# Fitting a helical minibinder to the protease inhibitor Inh

The surface that this binder covers on Inh, a protease inhibitor from Rhodanobacteraceae, is a patch of strands and loops with a little helix, mixing aromatic, polar and charged side chains. All structures and binding outcomes here are computed, with no affinity measurements behind them.

Target sequence: MTPLLALALLSTAQTAPAWIAGDWDPYSNAFTGLRILTVGKDSLTWHGCQNAHFDVVDAKDNTLTIRLAKNTACRLDDEPPTRIDTVRFTLRDNHCDLAVSIYASPDALARNEPAAEGLYGKSKCPSGPAAQAATNLSTTPR

Starting binder, 75 residues: MTEEEYLDDLRNKLRPLMRKLLKRVAEAEDEGDEDFELSELQEYILDHGEKFMLGMNEENAGFIEELVEKAEEEV

Predicted starting complex, target first:
């Protein structure tokens, strides 16, 4: 009897939430080699790996976990280069900062052993203290 | 102001500075500018600012404020 098909197999294929879509700038030195992160519906782009297909492993609240397709060549800029297998994103409460944890394997994710972690963010926060502070420090001429 | 609000305000002051510096680093690499160097202050901002943005070293908030104030004088 396989009543268990209900939980794992009846989960609709999760799609990436709308908040992950677009461009993210690196804020951590670990990510300067990867450069801008661009996320689409089912692919992402980092430096050296264009339109890398991903599957959503889990998406709840402000957290997204994805796994890159095995045929992608996405690697960290370390020595020796670490293959990027699984990525966890967490959108911070300001909706501008994105915590990113990169794992070399699903087993590394299960052991909570990230190969790299740090921060990405939007280039502009359209509403928030950073925009207010920038206005106070530097008035952009019009 | 609560301590959490103070720390968040300080992170928000760091955010544009760090973004500007990391963008300059990436642009220098793209252009192959082998003469590009960060100042000592700019290197400190990137190193200590990253840890602070990640929620680390919050006991050093006073030092972070000093870095931000000095960087605003250079901008």
């Amino acid at each position: 009897m396989t009543p268990l098909l209900a939980l794992a197999l009846l989960s609709t294929a999760q799609t990436a939430p709308a908040w992950i879509a677009g461009d993210w700038d690196p804020y951590s030195n670990a990510f300067t080699g990867l450069r801008i992160l661009t996320v689409g519906k089912d692919s992402l782009t980092w430096h050296g790996c264009q339109n890398a297909h991903f599957d959503v492993v889990d998406a709840k609240d402000n957290t997204l976990t994805i796994r890159l397709a095995k045929n992608t060549a996405c690697r960290l800029d370390d020595e020796p280069p670490t293959r990027i297998d699984t990525v966890r994103f967490t959108l911070r409460d300001n909706h501008c900062d994105l915590a990113v944890s990169i794992y070399a394997s699903p087993d590394a994710l299960a052991r909570n052993e990230p190969a790299a972690e740090g921060l990405y963010g939007k280039s502009k926060c359209p509403s928030g203290p950073a925009a207010q502070a920038a206005t106070n420090l530097s008035t952009t001429p019009r | 102001m609560t301590e959490e609000e103070y720390l968040d305000d300080l992170r928000n002051k760091l955010r544009p500075l760090m973004r500007k510096l990391l963008k300059r680093v990436a642009e220098a690499e793209d252009e192959g500018d082998e003469d590009f160097e960060l100042s000592e202050l700019q290197e400190y901002i990137l190193d200590h600012g990253e840890k602070f943005m990640l929620g680390m070293n919050e006991e050093n908030a006073g030092f972070i404020e000093e870095l931000v104030e000095k960087a605003e004088e250079e901008v």

At the start, the binder's first helix lays R15, M18, R19 and L22 against target Y27, and binder D30 pairs with target R35. From the second helix, E50 meets target S28, while M53 and L54 rest on target L119. Each round compares one replacement with the parent sequence, meaning the best design so far.

## Round 1: R15F

Replacing binder R15 with phenylalanine is predicted to diminish binding. The arginine lies against target Y27 and forms a salt bridge with target D97. A phenyl ring might suit the tyrosine but cannot pair with the carboxylate, and the variant has no reliable docked position. R15 stays.

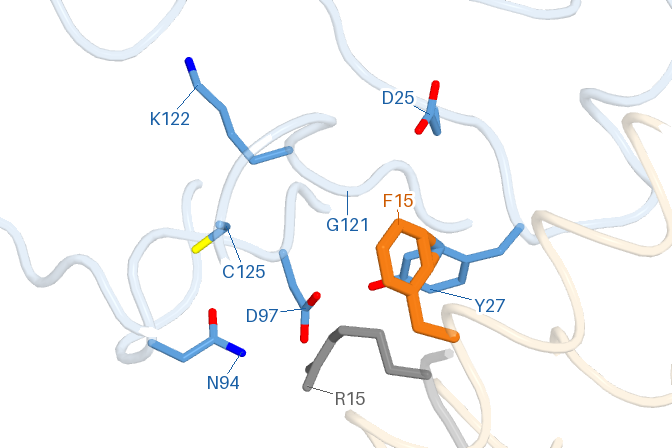
R15F near target Y27 and D97, with the old side chain gray, the new one orange and target residues blue. Here and below, any dashes link polar atoms that lie close in one sampled model; the text counts only contacts that most of the models share.

## Round 2: E50P

E50P, in the binder's second helix, ranks lower and is dropped. The glutamate touches target S28 and hydrogen-bonds to it, whereas the proline variant cannot be placed with confidence. Proline offers no side-chain acceptor and tends to disrupt helices, so either effect could be responsible.

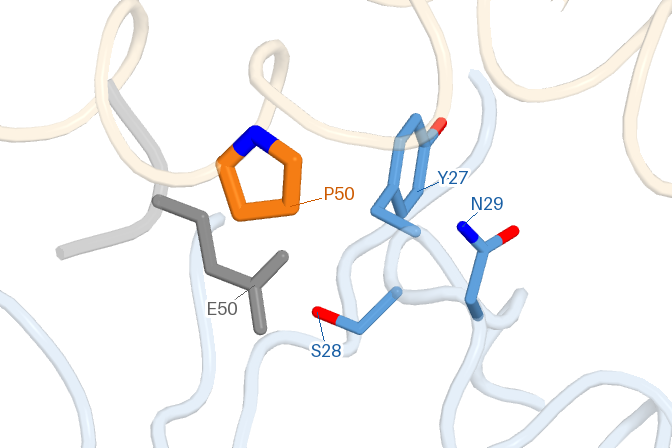
E50P beside target Y27, S28 and N29.

## Round 3: R19L

With R19L in the first helix, the binder ranks lower, so arginine is retained. R19 leans on target Y27, something leucine could in principle do too. The variant's modelled complex is too uncertain to show what goes amiss.

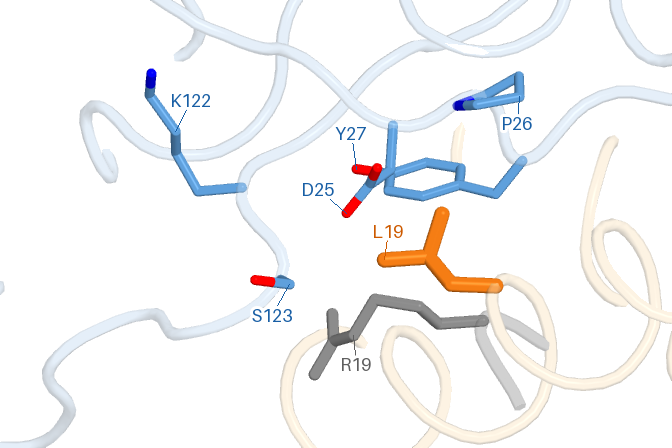
R19L with target D25, Y27 and S123.

## Round 4: R15E

The charge reversal R15E is predicted to diminish binding. It would put a carboxylate where the binder's arginine pairs with target D97, probably turning attraction into repulsion. No dependable arrangement emerges, and the parent sequence stands.

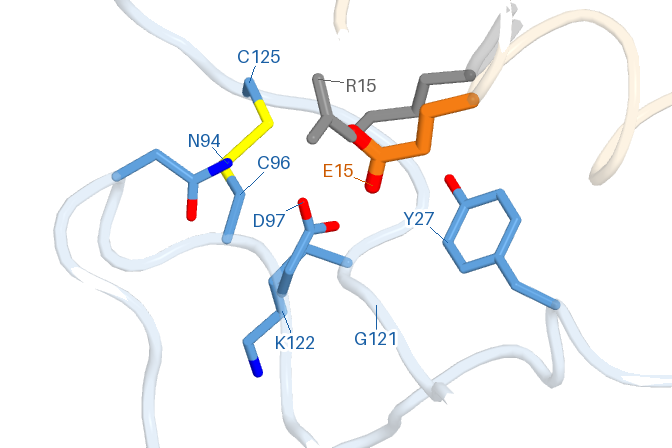
R15E laid onto the parent's pose, near target Y27 and D97.

## Round 5: L22K

L22K ranks lower than the parent sequence and is set aside. This first-helix leucine nestles against target Y27 and T32, while the lysine variant finds no convincing fit. The likely cost is bringing a charged amine into a site suited to nonpolar packing.

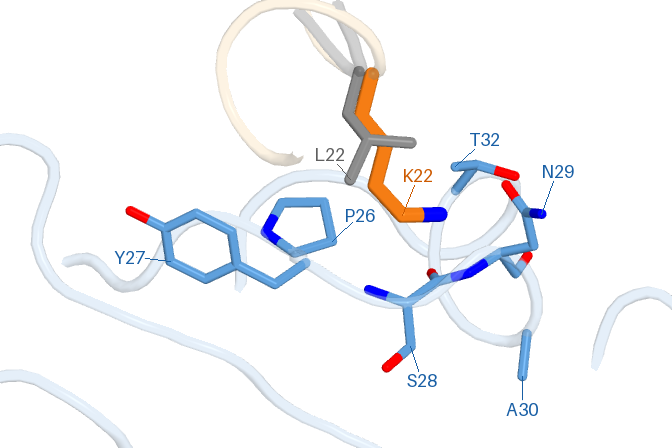
L22K superimposed on the parent's pose, with target P26, Y27 and T32.

## Round 6: R15N

The binder ranks lower with R15N, which is not kept. Its placement is uncertain, but asparagine is neutral and probably too short to reproduce arginine's contacts with target Y27 and D97. Polarity alone seems insufficient here.

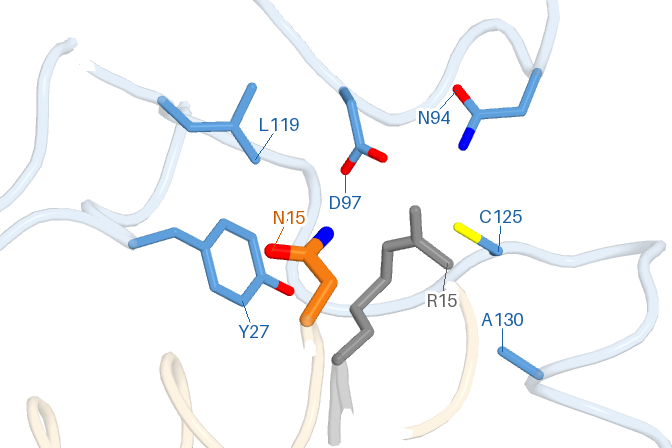
R15N laid onto the parent's pose, among target Y27, N94 and D97.

## Round 7: R15I

R15I is predicted to diminish binding, leaving the parent sequence in place. Isoleucine offers hydrocarbon surface for target Y27 but nothing to replace the salt bridge to target D97. That may be why the variant lacks a well-defined binding mode.

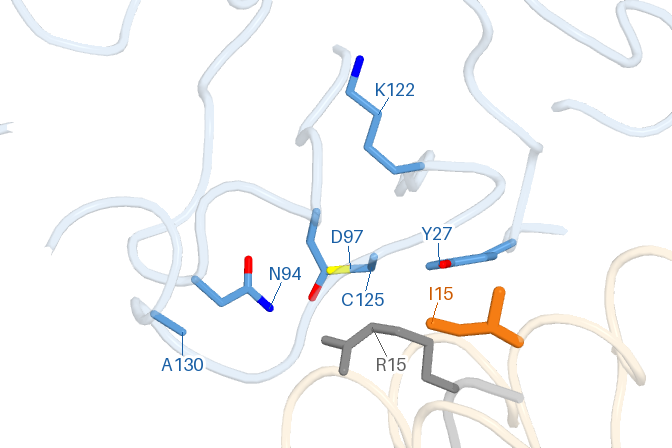
R15I near target Y27, D97 and C125.

## Round 8: R15D

Aspartate at the same binder position, R15D, ranks lower and is discarded. No trustworthy complex results. As with glutamate, the acid would probably repel target D97, and its short stem has little to lay against target Y27.

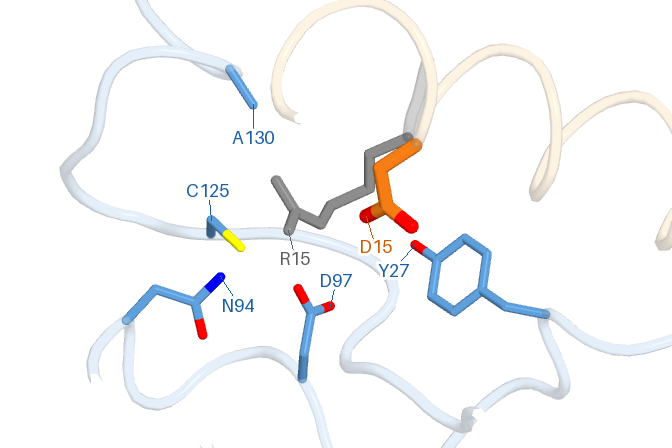
R15D overlaid on the parent's pose, with target Y27, N94 and D97.

## Round 9: A26K

A26K, farther along the binder's first helix, is predicted to diminish binding. The alanine only grazes target R35, yet with lysine the docking becomes unreliable. A long, positive side chain may crowd or repel that arginine, so even a marginal contact can restrict what fits. A26 remains.

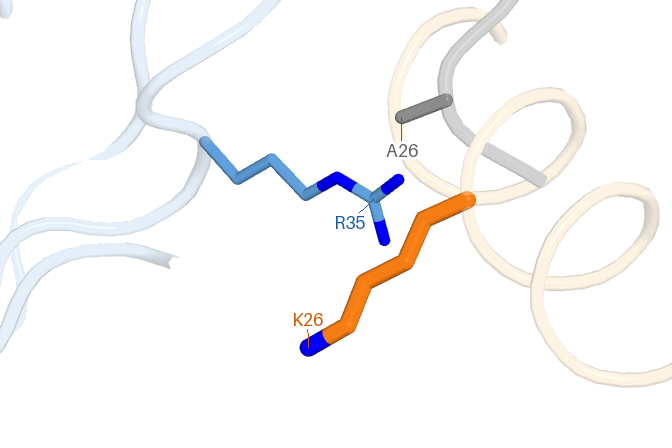
A26K beside target R35.

## Round 10: R15L

The replacement R15L ranks lower and goes no further. The variant has no credible pose from which to read contacts. Leucine, like isoleucine, cannot pair with target D97, and any packing it offers target Y27 apparently fails to compensate.

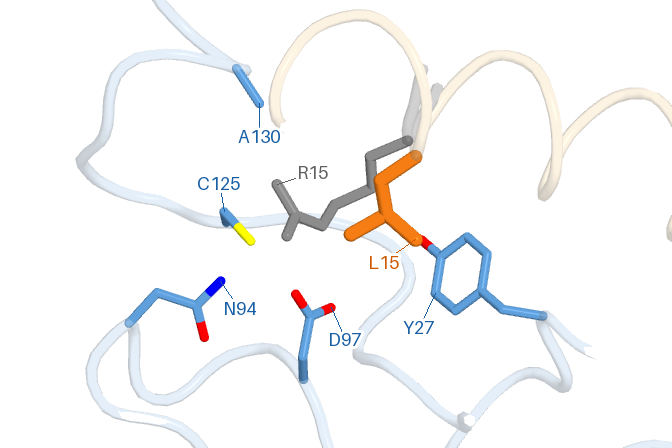
R15L laid onto the parent's pose, near target Y27, D97 and C125.

## Round 11: D35E

D35E leaves the ranking essentially unchanged. This binder loop position makes no persistent contact with the target as either acid, so an extra methylene presumably has little to act on. The parent sequence keeps D35.

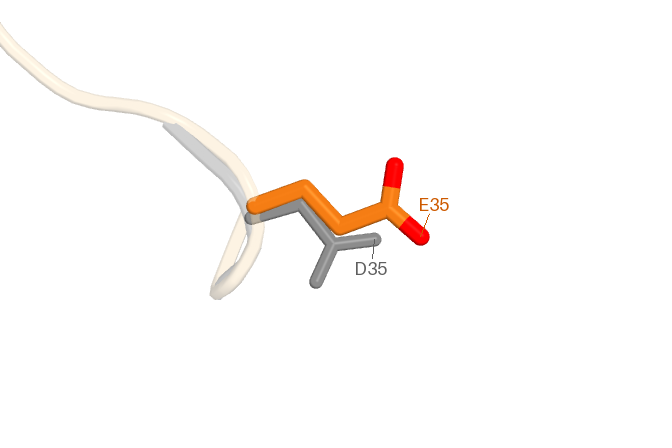
D35E with the old binder laid onto the new pose and no target residue close enough to draw.

## Round 12: R15H

Introducing histidine through R15H is predicted to diminish binding, and the binder keeps its arginine. The imidazole is shorter and mostly uncharged at neutral pH, so it is probably a poor substitute between target Y27 and D97. The variant's position on Inh is unresolved.

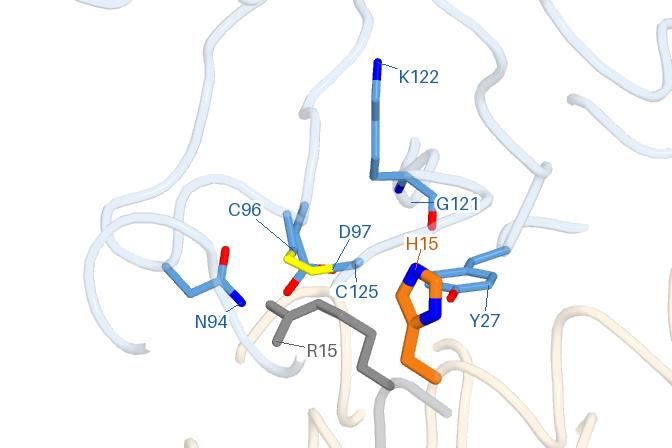
R15H among target Y27, D97 and G121.

## Round 13: E72R

E72R, in the binder's third helix, ranks about level with the parent sequence and is not adopted. Neither side chain engages the target consistently. Elsewhere, binder A26 settles against target R35, but that contact brings no evident advantage.

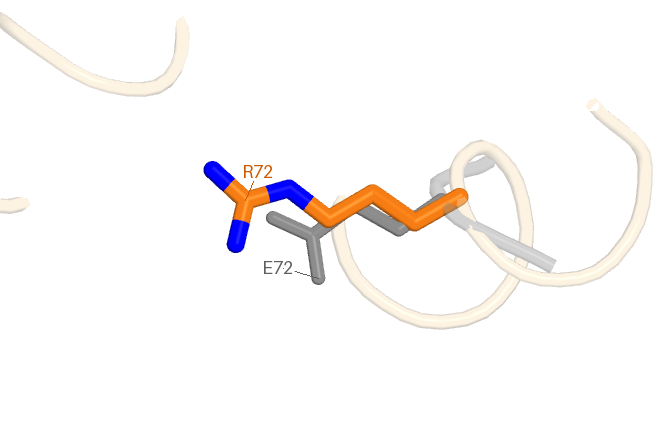
E72R with the old binder overlaid on the new pose and no target residue within drawing range.

## Round 14: E69R

Predicted binding hardly moves with E69R, so the parent sequence is unaltered. This third-helix position has no lasting target contact before or after, which probably explains why it tolerates a reversed charge.

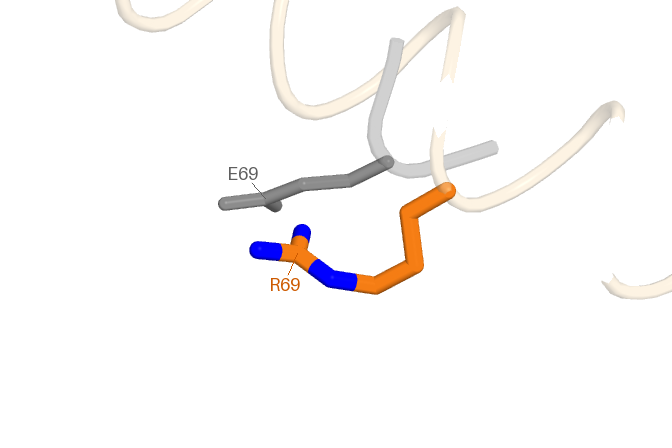
E69R, with no target residue near enough to be shown.

## Round 15: L22E

L22E is predicted to diminish binding, and the binder keeps its leucine against target Y27 and T32. The glutamate variant cannot be docked reliably. Since lysine also ranks lower here, the trouble is probably the cost of burying a charge of either sign.

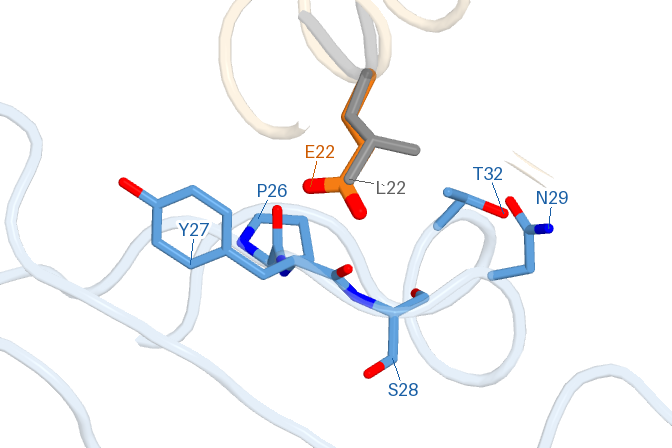
L22E laid onto the parent's pose, near target P26, Y27 and T32.

## Round 16: E50D

E50D is predicted to boost binding greatly and becomes part of the parent sequence. Aspartate preserves the hydrogen bond and packing with target S28 and also touches target L119. Other contacts appear as well: binder L22 with target P26, binder V25 with target T32, and binder L46 with target N29. My reading is that the shorter acid lets both helices sit more snugly while keeping the polar interaction that proline cannot supply.

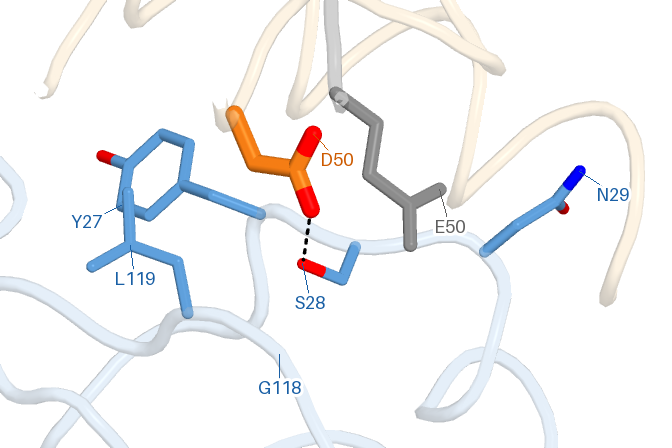
E50D with target S28, N29 and L119.

## Round 17: R15Y

On the parent sequence carrying D50, R15Y ranks far lower and is rejected. Here the binder's arginine contacts target Y27 and C125 while bridging to target D97. Tyrosine has size and a hydrogen-bonding tip, yet gives no secure pose, which again points to the missing positive charge.

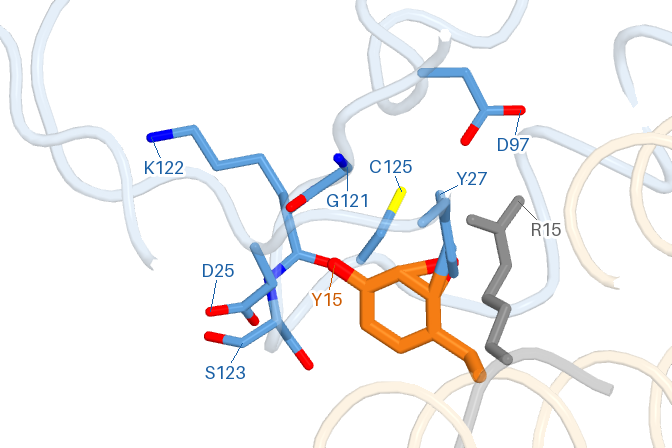
R15Y near target Y27, D97 and C125.

## Round 18: L22V

L22V ranks higher and is carried forward alongside E50D. In the parent sequence, the leucine lies against target P26, Y27 and S28. Valine holds those contacts and adds target T32, although binder M53 loses touch with target Y27. A compact, branched side chain seems to fit this stretch better, while remaining nonpolar, unlike the charged replacements.

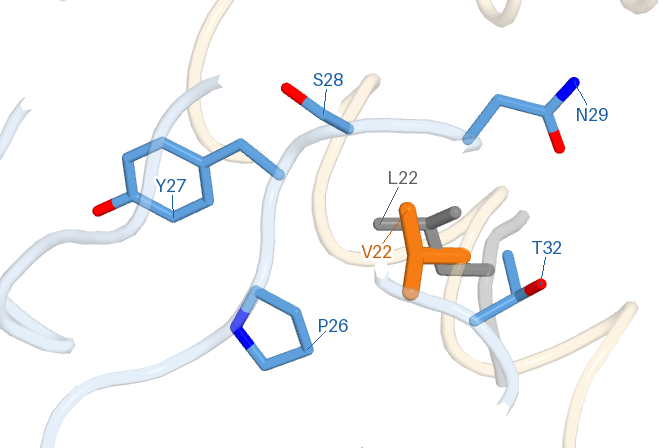
L22V with target P26, Y27, S28 and T32.

## Round 19: R19I

R19I is predicted to boost binding by a wide margin and joins E50D and L22V. In this parent sequence, binder R19 rests on target D25 and Y27 and forms a salt bridge with D25. Isoleucine gives up the bridge, keeps both packing contacts and reaches target S123. Meanwhile, binder R15 trades target C125 for G121, binder M53 regains target Y27, and binder V22 parts from target S28.

Added hydrophobicity alone is a doubtful explanation, because R19L ranks lower on the starting binder. Isoleucine's branching close to the backbone may fit better, or D50 and V22 may have changed what the position accepts. The two replacements have different parent sequences, so these possibilities cannot be separated.

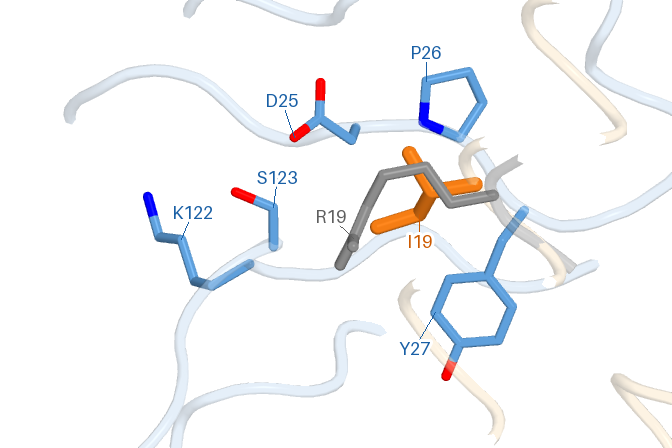
R19I with target D25, Y27 and S123.

## The resulting design and what Inh favors

The best design overall combines E50D, L22V and R19I. It ranks far higher than the starting binder, and its interface is predicted with confidence.

Final sequence: MTEEEYLDDLRNKLRPLMIKLVKRVAEAEDEGDEDFELSELQEYILDHGDKFMLGMNEENAGFIEELVEKAEEEV

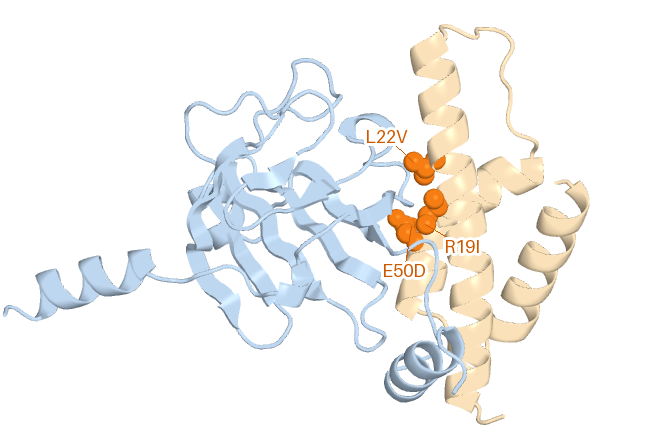
The whole final complex, with the target pale blue, the binder pale orange and the side chains from R19I, L22V and E50D as orange spheres.

The predictions favor a binder that gathers R15, M18, I19, V22 and M53 around target Y27. Binder position 15 calls for arginine, probably because it can both lie against that ring and pair with target D97; every alternative tried ranks lower. Isoleucine at 19 and valine at 22 supply compact nonpolar packing, while aspartate at 50 hydrogen-bonds to target S28 and touches target L119. Binder M53 and L54 cover target L119 and make backbone hydrogen bonds with target R92, and binder D30 pairs with target R35, though no replacement tests these three.

The predictions argue against losing the binder's R15, putting either charge at 22, placing lysine at 26 or introducing proline at 50, and they give no grounds for treating leucine as equal to isoleucine at 19. Replacements at binder positions 35, 69 and 72, which lack steady target contacts, make little difference. The favored design keeps the salt bridge to target D97 and fits shorter side chains closely around target Y27 and S28.